The target is a bacterial heme-binding protein.

Target sequence: MSRLTYWLAPLLLVLATPAAAAPPLKTQLTQRSVLNLAAAKRIAAAAEDKARADGLNVAIAIVDEAGRLLHFQRMDGSPNSSVEVAIGKAVHAANYRRDTAFHQKLLGDGNLVVLGLPGITPIEGGVRLLLGDQVIGGIGVSGAQAAQDGVVAQAGADLLHD

Starting binder sequence: GLTDAEEKRRNLTKLALIRQGHYFAQIDLSQALNSPEPNPEDDKESLKFFLNLQKAMNSVDTKYLSEDQQKELEGYKAYMAVAIEIQKGL

Predicted structure:
């Protein structure tokens, strides 16, 4: 006569809803368009065509959305200072998500604190490269007066509006 | 009122902004002088910037500057006076 007495404590079945698992990290990534070299070259060629039509010799820089150089070209006869200034204008446009003319106007209005911004190049000639309202890069042009540089840069950027 | 340390920091910050402004003023003037054709709108914008920068230079309390920093600021003031006269002639 074996009585196996299991002292089973009453099993309290707690209806716990399982905590929602966090989604996999891969689903928490943002997709976006990035500028490639082929597009950068076409943008620069359009800017060069405008510069030639206007009788200008300029440097042209194309950067990605992080301000990293994708493409650079220098027309013969452009001043030596145009190299760094064109790159700086392109980087500015991408980083501040504003054309350089915006910050140039702030300086002309007396807002000199703009000069303290990191990596600022507040001279017209830097234009955002836009896909809709997304900044995907910047174009920078230097070698003429600021408004002429701006017209040349805009001619390149306008390819993205077709 | 600002403390003496705060006034010193404020004037040193002004000098740092002026140093950057002087760098970009040199680029602006060089581009204007090397341009084959006048651009009156750019010339007006550059002059506004130069005048604002000169006003900032004149606003620095030099008692908070070292002797080397005072000499630096005097150099910027001298450049801006000449740059403004050149820019007005464009």
């Amino acid at each position: 006569m074996s009585r196996l007495t299991y002292w089973l404590a009453p099993l309290l079945l707690v209806l716990a809803t399982p905590a929602a698992a966090a989604p996999p990290l891969k689903t928490q990534l943002t997709q976006r368009s990035v500028l490639n070299l082929a597009a950068a070259k076409r943008i620069a060629a359009a800017a060069e065509d405008k510069a030639r039509a206007d009788g200008l010799n300029v440097a042209i820089a194309i950067v990605d959305e992080a301000g990293r150089l994708l493409h650079f070209q220098r027309m013969d006869g452009s001043p030596n200072s145009s190299v760094e200034v064109a790159i700086g204008k392109a980087v500015h446009a991408a980083n501040y998500r504003r054309d350089t003319a915006f910050h140039q106007k702030l300086l002309g209005d007396g807002n000199l604190v703009v000069l303290g911004l990191p990596g600022i190049t507040p001279i017209e000639g830097g234009v955002r490269l836009l896909l809709g309202d997304q900044v995907i890069g910047g174009i920078g042009v230097s070698g003429a007066q600021a408004a002429q540089d701006g017209v040349v840069a805009q001619a390149g950027a306008d390819l993205l509006h077709d | 009122g600002l403390t003496d340390a705060e006034e010193k920091r404020r004037n040193l910050t002004k000098l740092a902004l002026i140093r950057q402004g002087h760098y970009f003023a040199q680029i602006d003037l060089s581009q204007a002088l090397n341009s084959p054709e006048p651009n009156p709108e750019d010339d007006k914008e550059s002059l506004k910037f130069f005048l604002n920068l000169q006003k900032a230079m004149n606003s620095v309390d030099t008692k908070y500057l070292s002797e080397d920093q005072q000499k630096e600021l005097e150099g910027y003031k001298a450049y801006m006076a000449v740059a403004i006269e050149i820019q007005k002639g464009l």

All structures and binding effects described here are predicted by computation, not measured.

The first candidate changes the binder's glutamine 20 to leucine. Gln20, in helix 1, only grazes target Leu115. What is the binding verdict?

Result: Unfavorable, with weaker predicted binding. No reliable complex is modelled, so contacts cannot explain the loss. The starting sequence remains the best design so far.

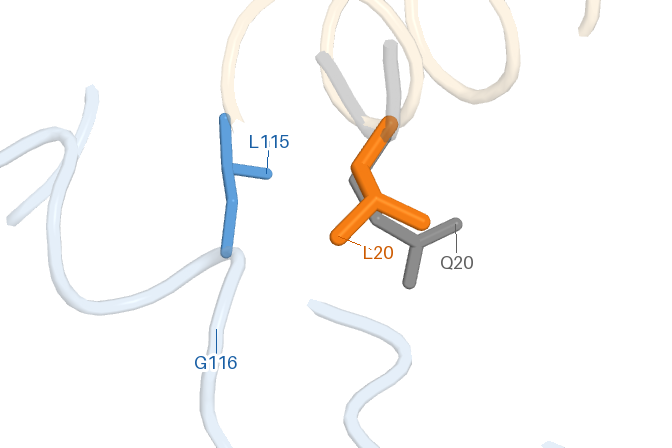
Glutamine 20 to leucine near target Leu115 and Gly116, with the old side chain gray, the new one orange and target residues blue. The close-ups each come from a single predicted structure, whose polar contacts are dashed; the text goes by what most predictions agree on, which may be fewer bonds.

In helix 1, binder Phe24 rests against target Leu115, Ile120, Thr121, Pro122 and Ile123. How does mutating phenylalanine 24 to alanine change affinity?

Result: Predicted affinity falls, and the mutation is dropped. The bound arrangement is uncertain, but a methyl group presumably cannot cover this largely nonpolar patch as the ring does.

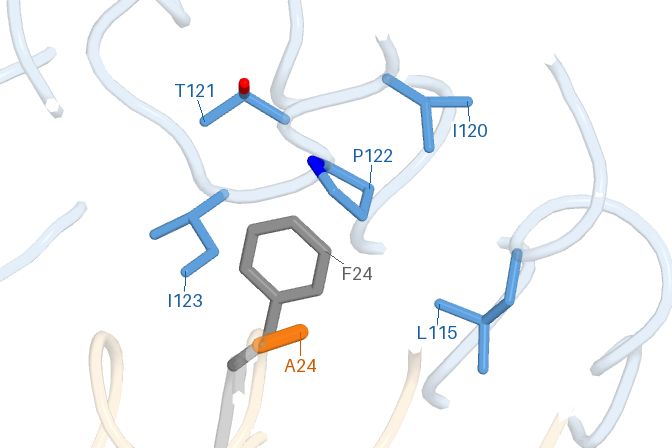
Phenylalanine 24 to alanine, with target Leu115 and Ile120 through Ile123.

Binder Ala56, in helix 2, just reaches target Leu112. How is the thermodynamic favorability of binding affected by changing alanine 56 to leucine?

Result: It is predicted to rise greatly, and Leu56 is carried forward. The longer side chain settles against target Leu112, probably burying hydrophobic surface that alanine leaves exposed.

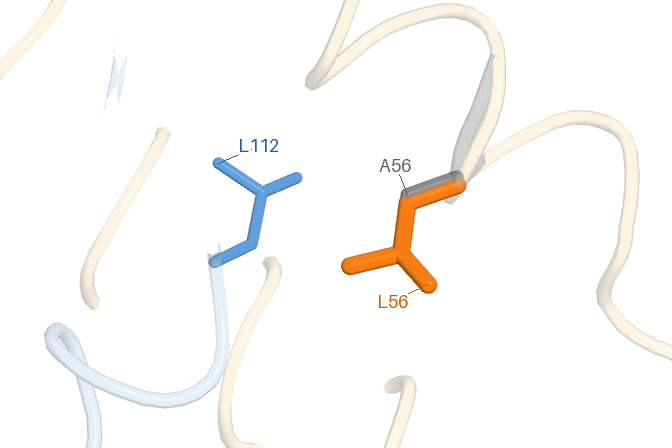
Alanine 56 to leucine beside target Leu112.

On the same helix, binder Phe49 lies against target Leu107 and Leu112. What is the verdict on changing phenylalanine 49 to methionine?

Result: Unfavorable, with much weaker predicted binding, so Phe49 stays. Methionine only brushes target Leu107 and loses Leu112. Its slim, flexible chain seems a poor substitute for a broad, rigid ring.

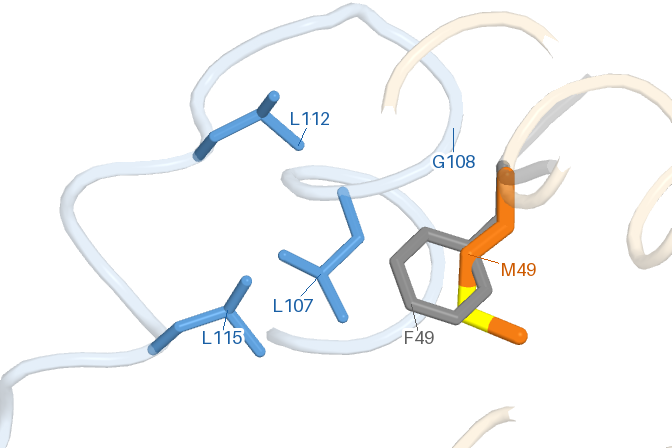
Phenylalanine 49 to methionine, with target Leu107, Leu112 and Leu115.

Glu37, in the binder's loop, makes marginal contact with target Gln145 and Gln148. What does mutating glutamate 37 to lysine do to affinity?

Result: Predicted affinity rises, and Lys37 is kept. It hydrogen bonds to the backbone of target Asp54 and makes a backbone hydrogen bond with target Gln148. Elsewhere, binder Gln31 bonds to the backbone of target Ala144, and binder Glu45 meets target Gln104. Any of these additions may contribute.

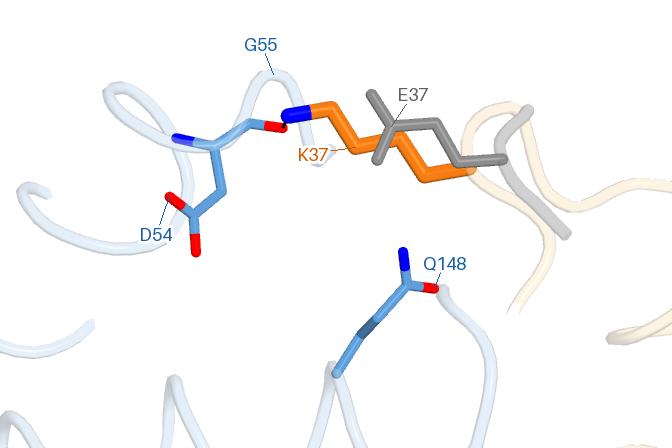
Glutamate 37 to lysine near target Asp54, Gly55 and Gln148.

Binder Asn52, in helix 2, hydrogen bonds to the backbone of target Leu107 and Gly108 and contacts Gly110 and Leu112. Does changing asparagine 52 to alanine make binding more or less favorable?

Result: Far less favorable in the prediction, so Asn52 stays. Alanine retains only the Leu112 contact. Binder Lys48 gains a salt bridge to target Asp109, while binder Glu45 leaves target Gln104. The lost hydrogen bonds are the likeliest cost.

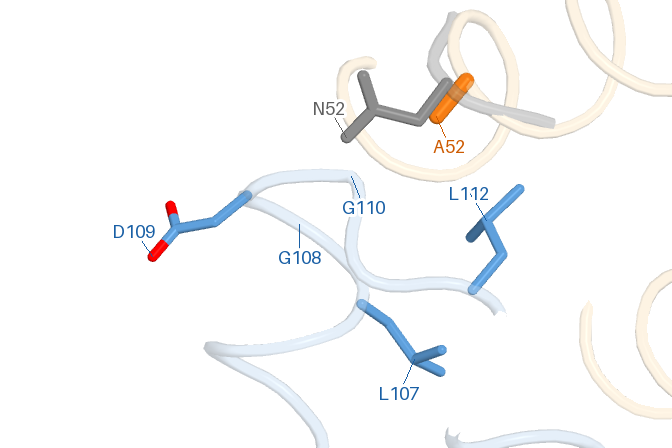
Asparagine 52 to alanine, with target Leu107 through Gly110 and Leu112.

Early in helix 2, binder Asp43 hydrogen bonds to target Gln145. What is the binding verdict on aspartate 43 to asparagine?

Result: Favorable, with stronger predicted binding, and Asn43 joins the best design so far. The hydrogen bond persists, so the contacts offer no clear explanation. A neutral amide may be less costly to withdraw from water than a charged carboxylate.

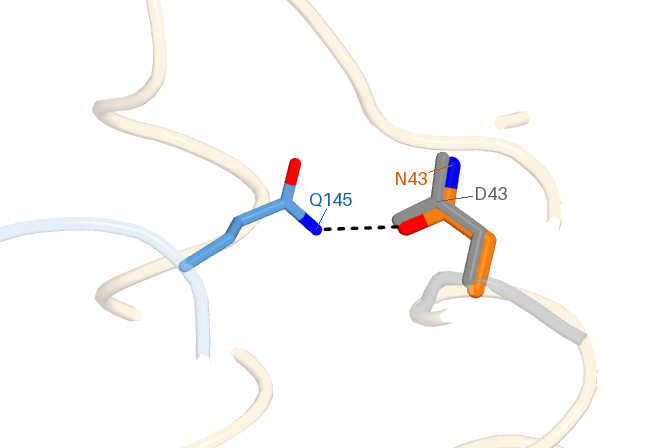
Aspartate 43 to asparagine beside target Gln145.

The binder's loop residue Asn39 makes a backbone hydrogen bond with target Gln145. How does changing asparagine 39 to aspartate affect affinity?

Result: Predicted affinity is about the same, and Asn39 stays. The bond survives, plausibly because it depends little on the side chain. A new hydrogen bond between binder Ser35 and target Gln145 brings no evident gain.

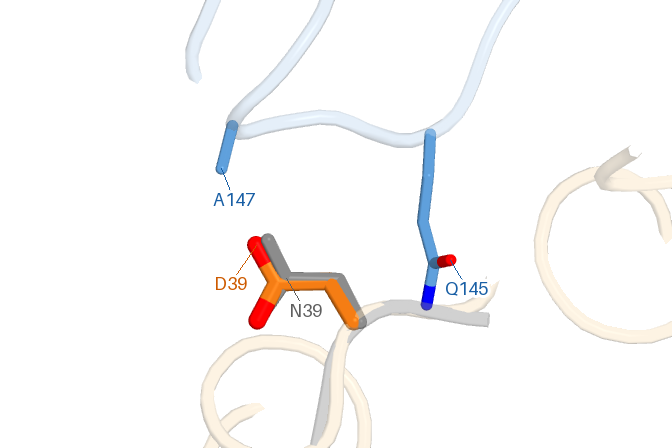
Asparagine 39 to aspartate near target Gln145 and Ala147.

This candidate changes phenylalanine 24 to isoleucine, replacing the binder ring that covers target Leu115 and Ile120 through Ile123. What happens to the favorability of binding?

Result: It is computed to go down, so Phe24 stays. Isoleucine reaches only target Pro122 and Ile123. Hydrophobic character alone appears insufficient without the breadth to span the patch.

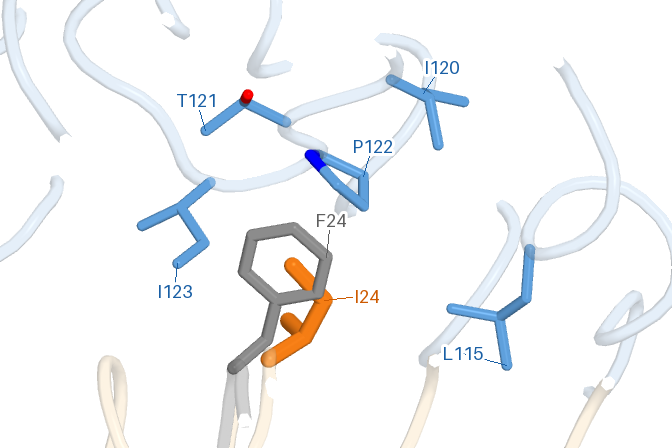
Phenylalanine 24 to isoleucine, with target Leu115 and Ile120 through Ile123.

Mutating asparagine 52 to phenylalanine replaces the binder amide that bonds to the backbone of target Leu107 and Gly108. What is the verdict?

Result: Unfavorable, with weaker predicted binding, and the candidate is set aside. The ring lies along target Gly108, Asp109, Gly110 and Leu112, and binder Lys48 again pairs with target Asp109. Like alanine, phenylalanine lacks side-chain hydrogen bonds, and added bulk apparently cannot replace them.

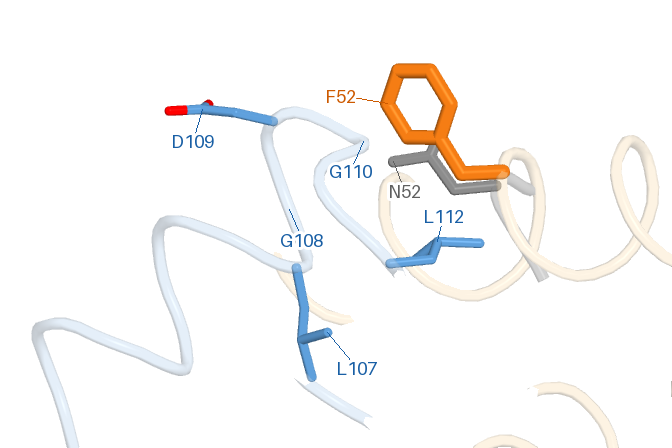
Asparagine 52 to phenylalanine, with target Leu107 through Gly110 and Leu112.

In the best design so far, Gln20 sits against target Leu115. How does changing glutamine 20 to tryptophan alter affinity?

Result: Predicted affinity drops, so Gln20 stays. Tryptophan contacts the same leucine, leaving the loss unexplained. Since leucine also fares worse at position 20, a polar side chain may suit it better.

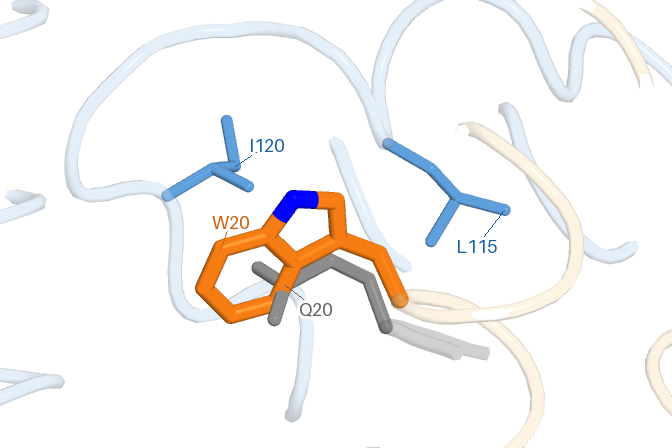
Glutamine 20 to tryptophan near target Leu115 and Ile120.

Binder Leu17, in helix 1, contacts target Val113 and Leu115, while binder Lys48, in helix 2, leans on target Gly108. How is the favorability of binding affected by combining leucine 17 to isoleucine with lysine 48 to phenylalanine?

Result: It is predicted to fall sharply, and neither mutation is kept. Ile17 retains its partners and adds target Leu112, and Phe48 still meets target Gly108. These contacts do not explain the drop, and neither mutation can be singled out.

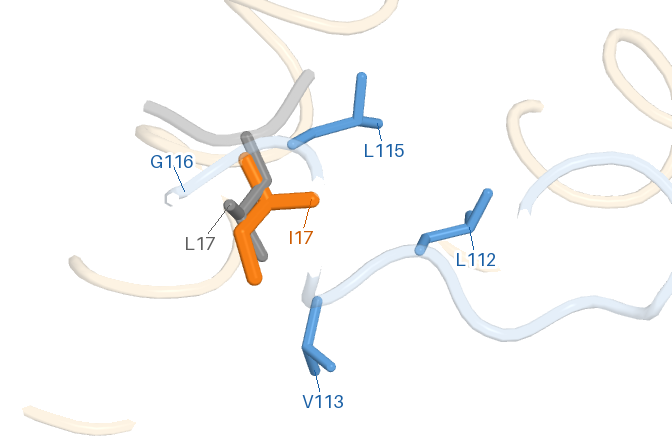
Leucine 17 to isoleucine, with target Leu112, Val113 and Leu115.

Binder Leu53, in helix 2, lightly touches target Leu112. What is the binding verdict on leucine 53 to phenylalanine?

Result: Unfavorable, with much weaker predicted binding, so Leu53 stays. The ring makes equally little contact with Leu112, and binder Leu17 loses target Val113. The extra bulk may disturb how the binder's helices fit together.

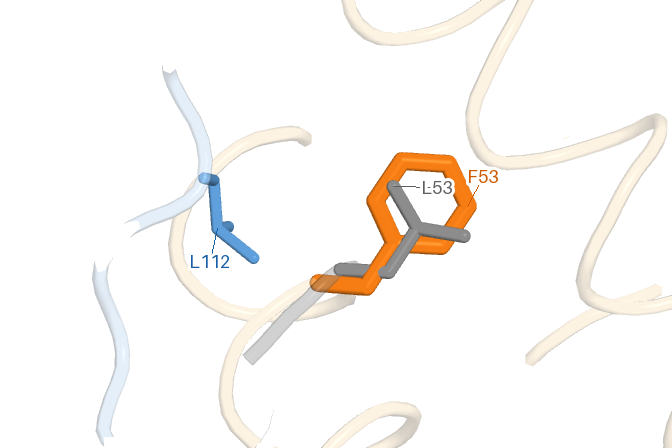
Leucine 53 to phenylalanine beside target Leu112.

In helix 2, binder Asp42 contacts target Gln145, Ala146 and Ala147, bonds to the Ala147 backbone, and lies near the negatively charged target Glu124. Binder Ser46 has no consistent target partner. How do aspartate 42 to serine and serine 46 to asparagine together change affinity?

Result: Predicted affinity rises, and both are carried forward. Ser42 keeps the Gln145 contact and the Ala147 bond, Asn46 grazes target Gln145, and binder Asn39 gains contact with target Gln148. Relief of charge repulsion is plausible, but neither mutation is tested alone.

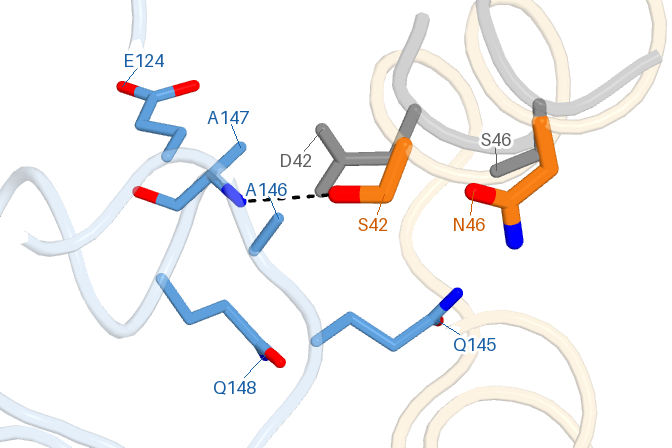
Aspartate 42 to serine and serine 46 to asparagine, with target Glu124 and Gln145 through Gln148.

Binder Lys37 still bonds to the backbone of target Asp54. How does reverting lysine 37 to glutamate affect the favorability of binding?

Result: It is essentially unaffected in the prediction, and Lys37 stays. Glutamate loses that bond and only skims target Gln145, while binder Asn39 loses target Gln148. Lysine's earlier advantage may therefore depend on its surroundings, and the Asp54 bond seems dispensable.

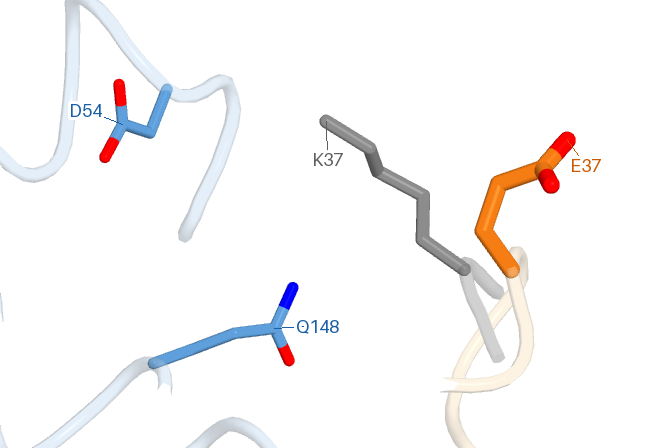
Lysine 37 to glutamate near target Asp54 and Gln148.

Binder Phe24 still spans target Leu115 and Ile120 through Ile123, while binder Glu45, in helix 2, just reaches target Gln104 and Gly108. What is the verdict on phenylalanine 24 to leucine combined with glutamate 45 to aspartate?

Result: Unfavorable, with far weaker predicted binding, and both are dropped. Leu24 covers only target Pro122 and Ile123. Asp45 hydrogen bonds to target Gln104 but approaches the like-charged Glu124, and binder Gln31 gains packing and a hydrogen bond at target Ala144. Lost coverage fits the other position 24 variants, though repulsion may share the blame.

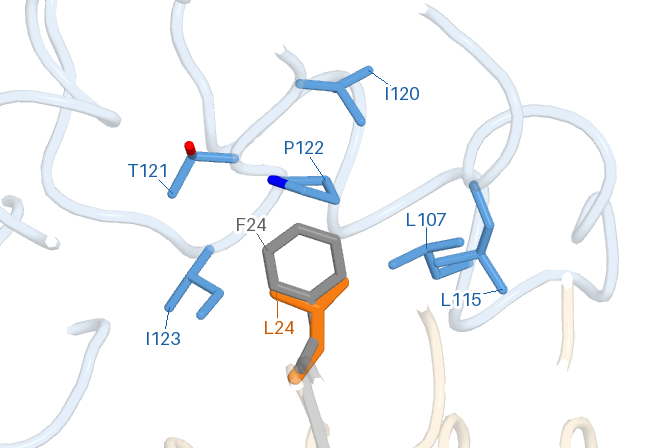
Phenylalanine 24 to leucine, with target Leu107, Leu115 and Ile120 through Ile123.

Binder Glu41, in helix 2, makes no lasting contact with the target. How does mutating glutamate 41 to arginine change affinity?

Result: Predicted affinity hardly changes, so Glu41 stays. Arginine forms a salt bridge with target Glu124 and touches Ala147. The cost of ordering and desolvating its long side chain may cancel the attraction.

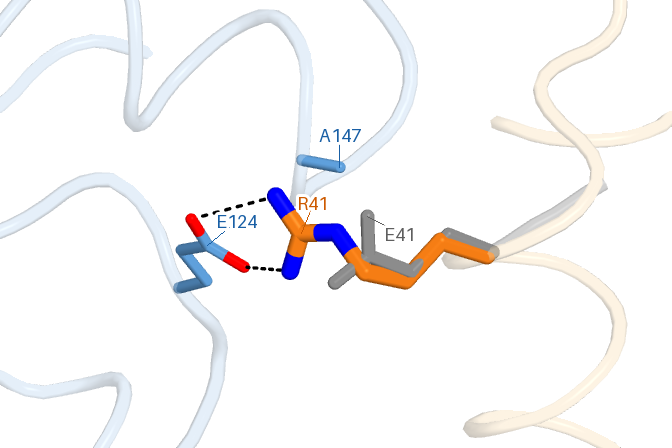
Glutamate 41 to arginine near target Glu124 and Ala147.

The best design overall carries glutamate 37 to lysine, aspartate 42 to serine, aspartate 43 to asparagine, serine 46 to asparagine and alanine 56 to leucine. It is predicted to bind far better than the start, with a confidently modelled interface.

Final binder sequence: GLTDAEEKRRNLTKLALIRQGHYFAQIDLSQALNSPKPNPESNKENLKFFLNLQKLMNSVDTKYLSEDQQKELEGYKAYMAVAIEIQKGL

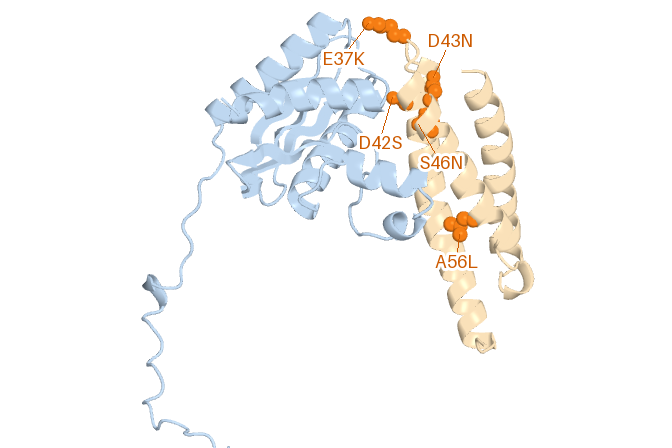
The final complex, with the target pale blue, the binder pale orange and side chains that differ from the start as orange spheres.

The predictions favor a binder that covers the target's nonpolar surface with well-fitted side chains. Phenylalanine is preferred at position 24, across target Leu115 and Ile120 through Ile123, and at 49, against target Leu107, Leu112 and Leu115. Leucine at 56 supplies the reach to target Leu112, while binder Leu17 and Ile27 extend the hydrophobic face.

They also favor neutral polar groups at particular sites: asparagine at 52 for the backbone of target Leu107 and Gly108, asparagine at 43 for target Gln145, glutamine at 20, and serine at 42 together with asparagine at 46. Binder positions 37, 39 and 41 appear more tolerant of charge changes.

The predictions argue against smaller side chains at 24, methionine at 49, losing the amide at 52, leucine or tryptophan at 20, a ring at 53, and Ile17 combined with Phe48. Negative charge close to target Glu124 is probably also best avoided, although that evidence comes only from paired mutations.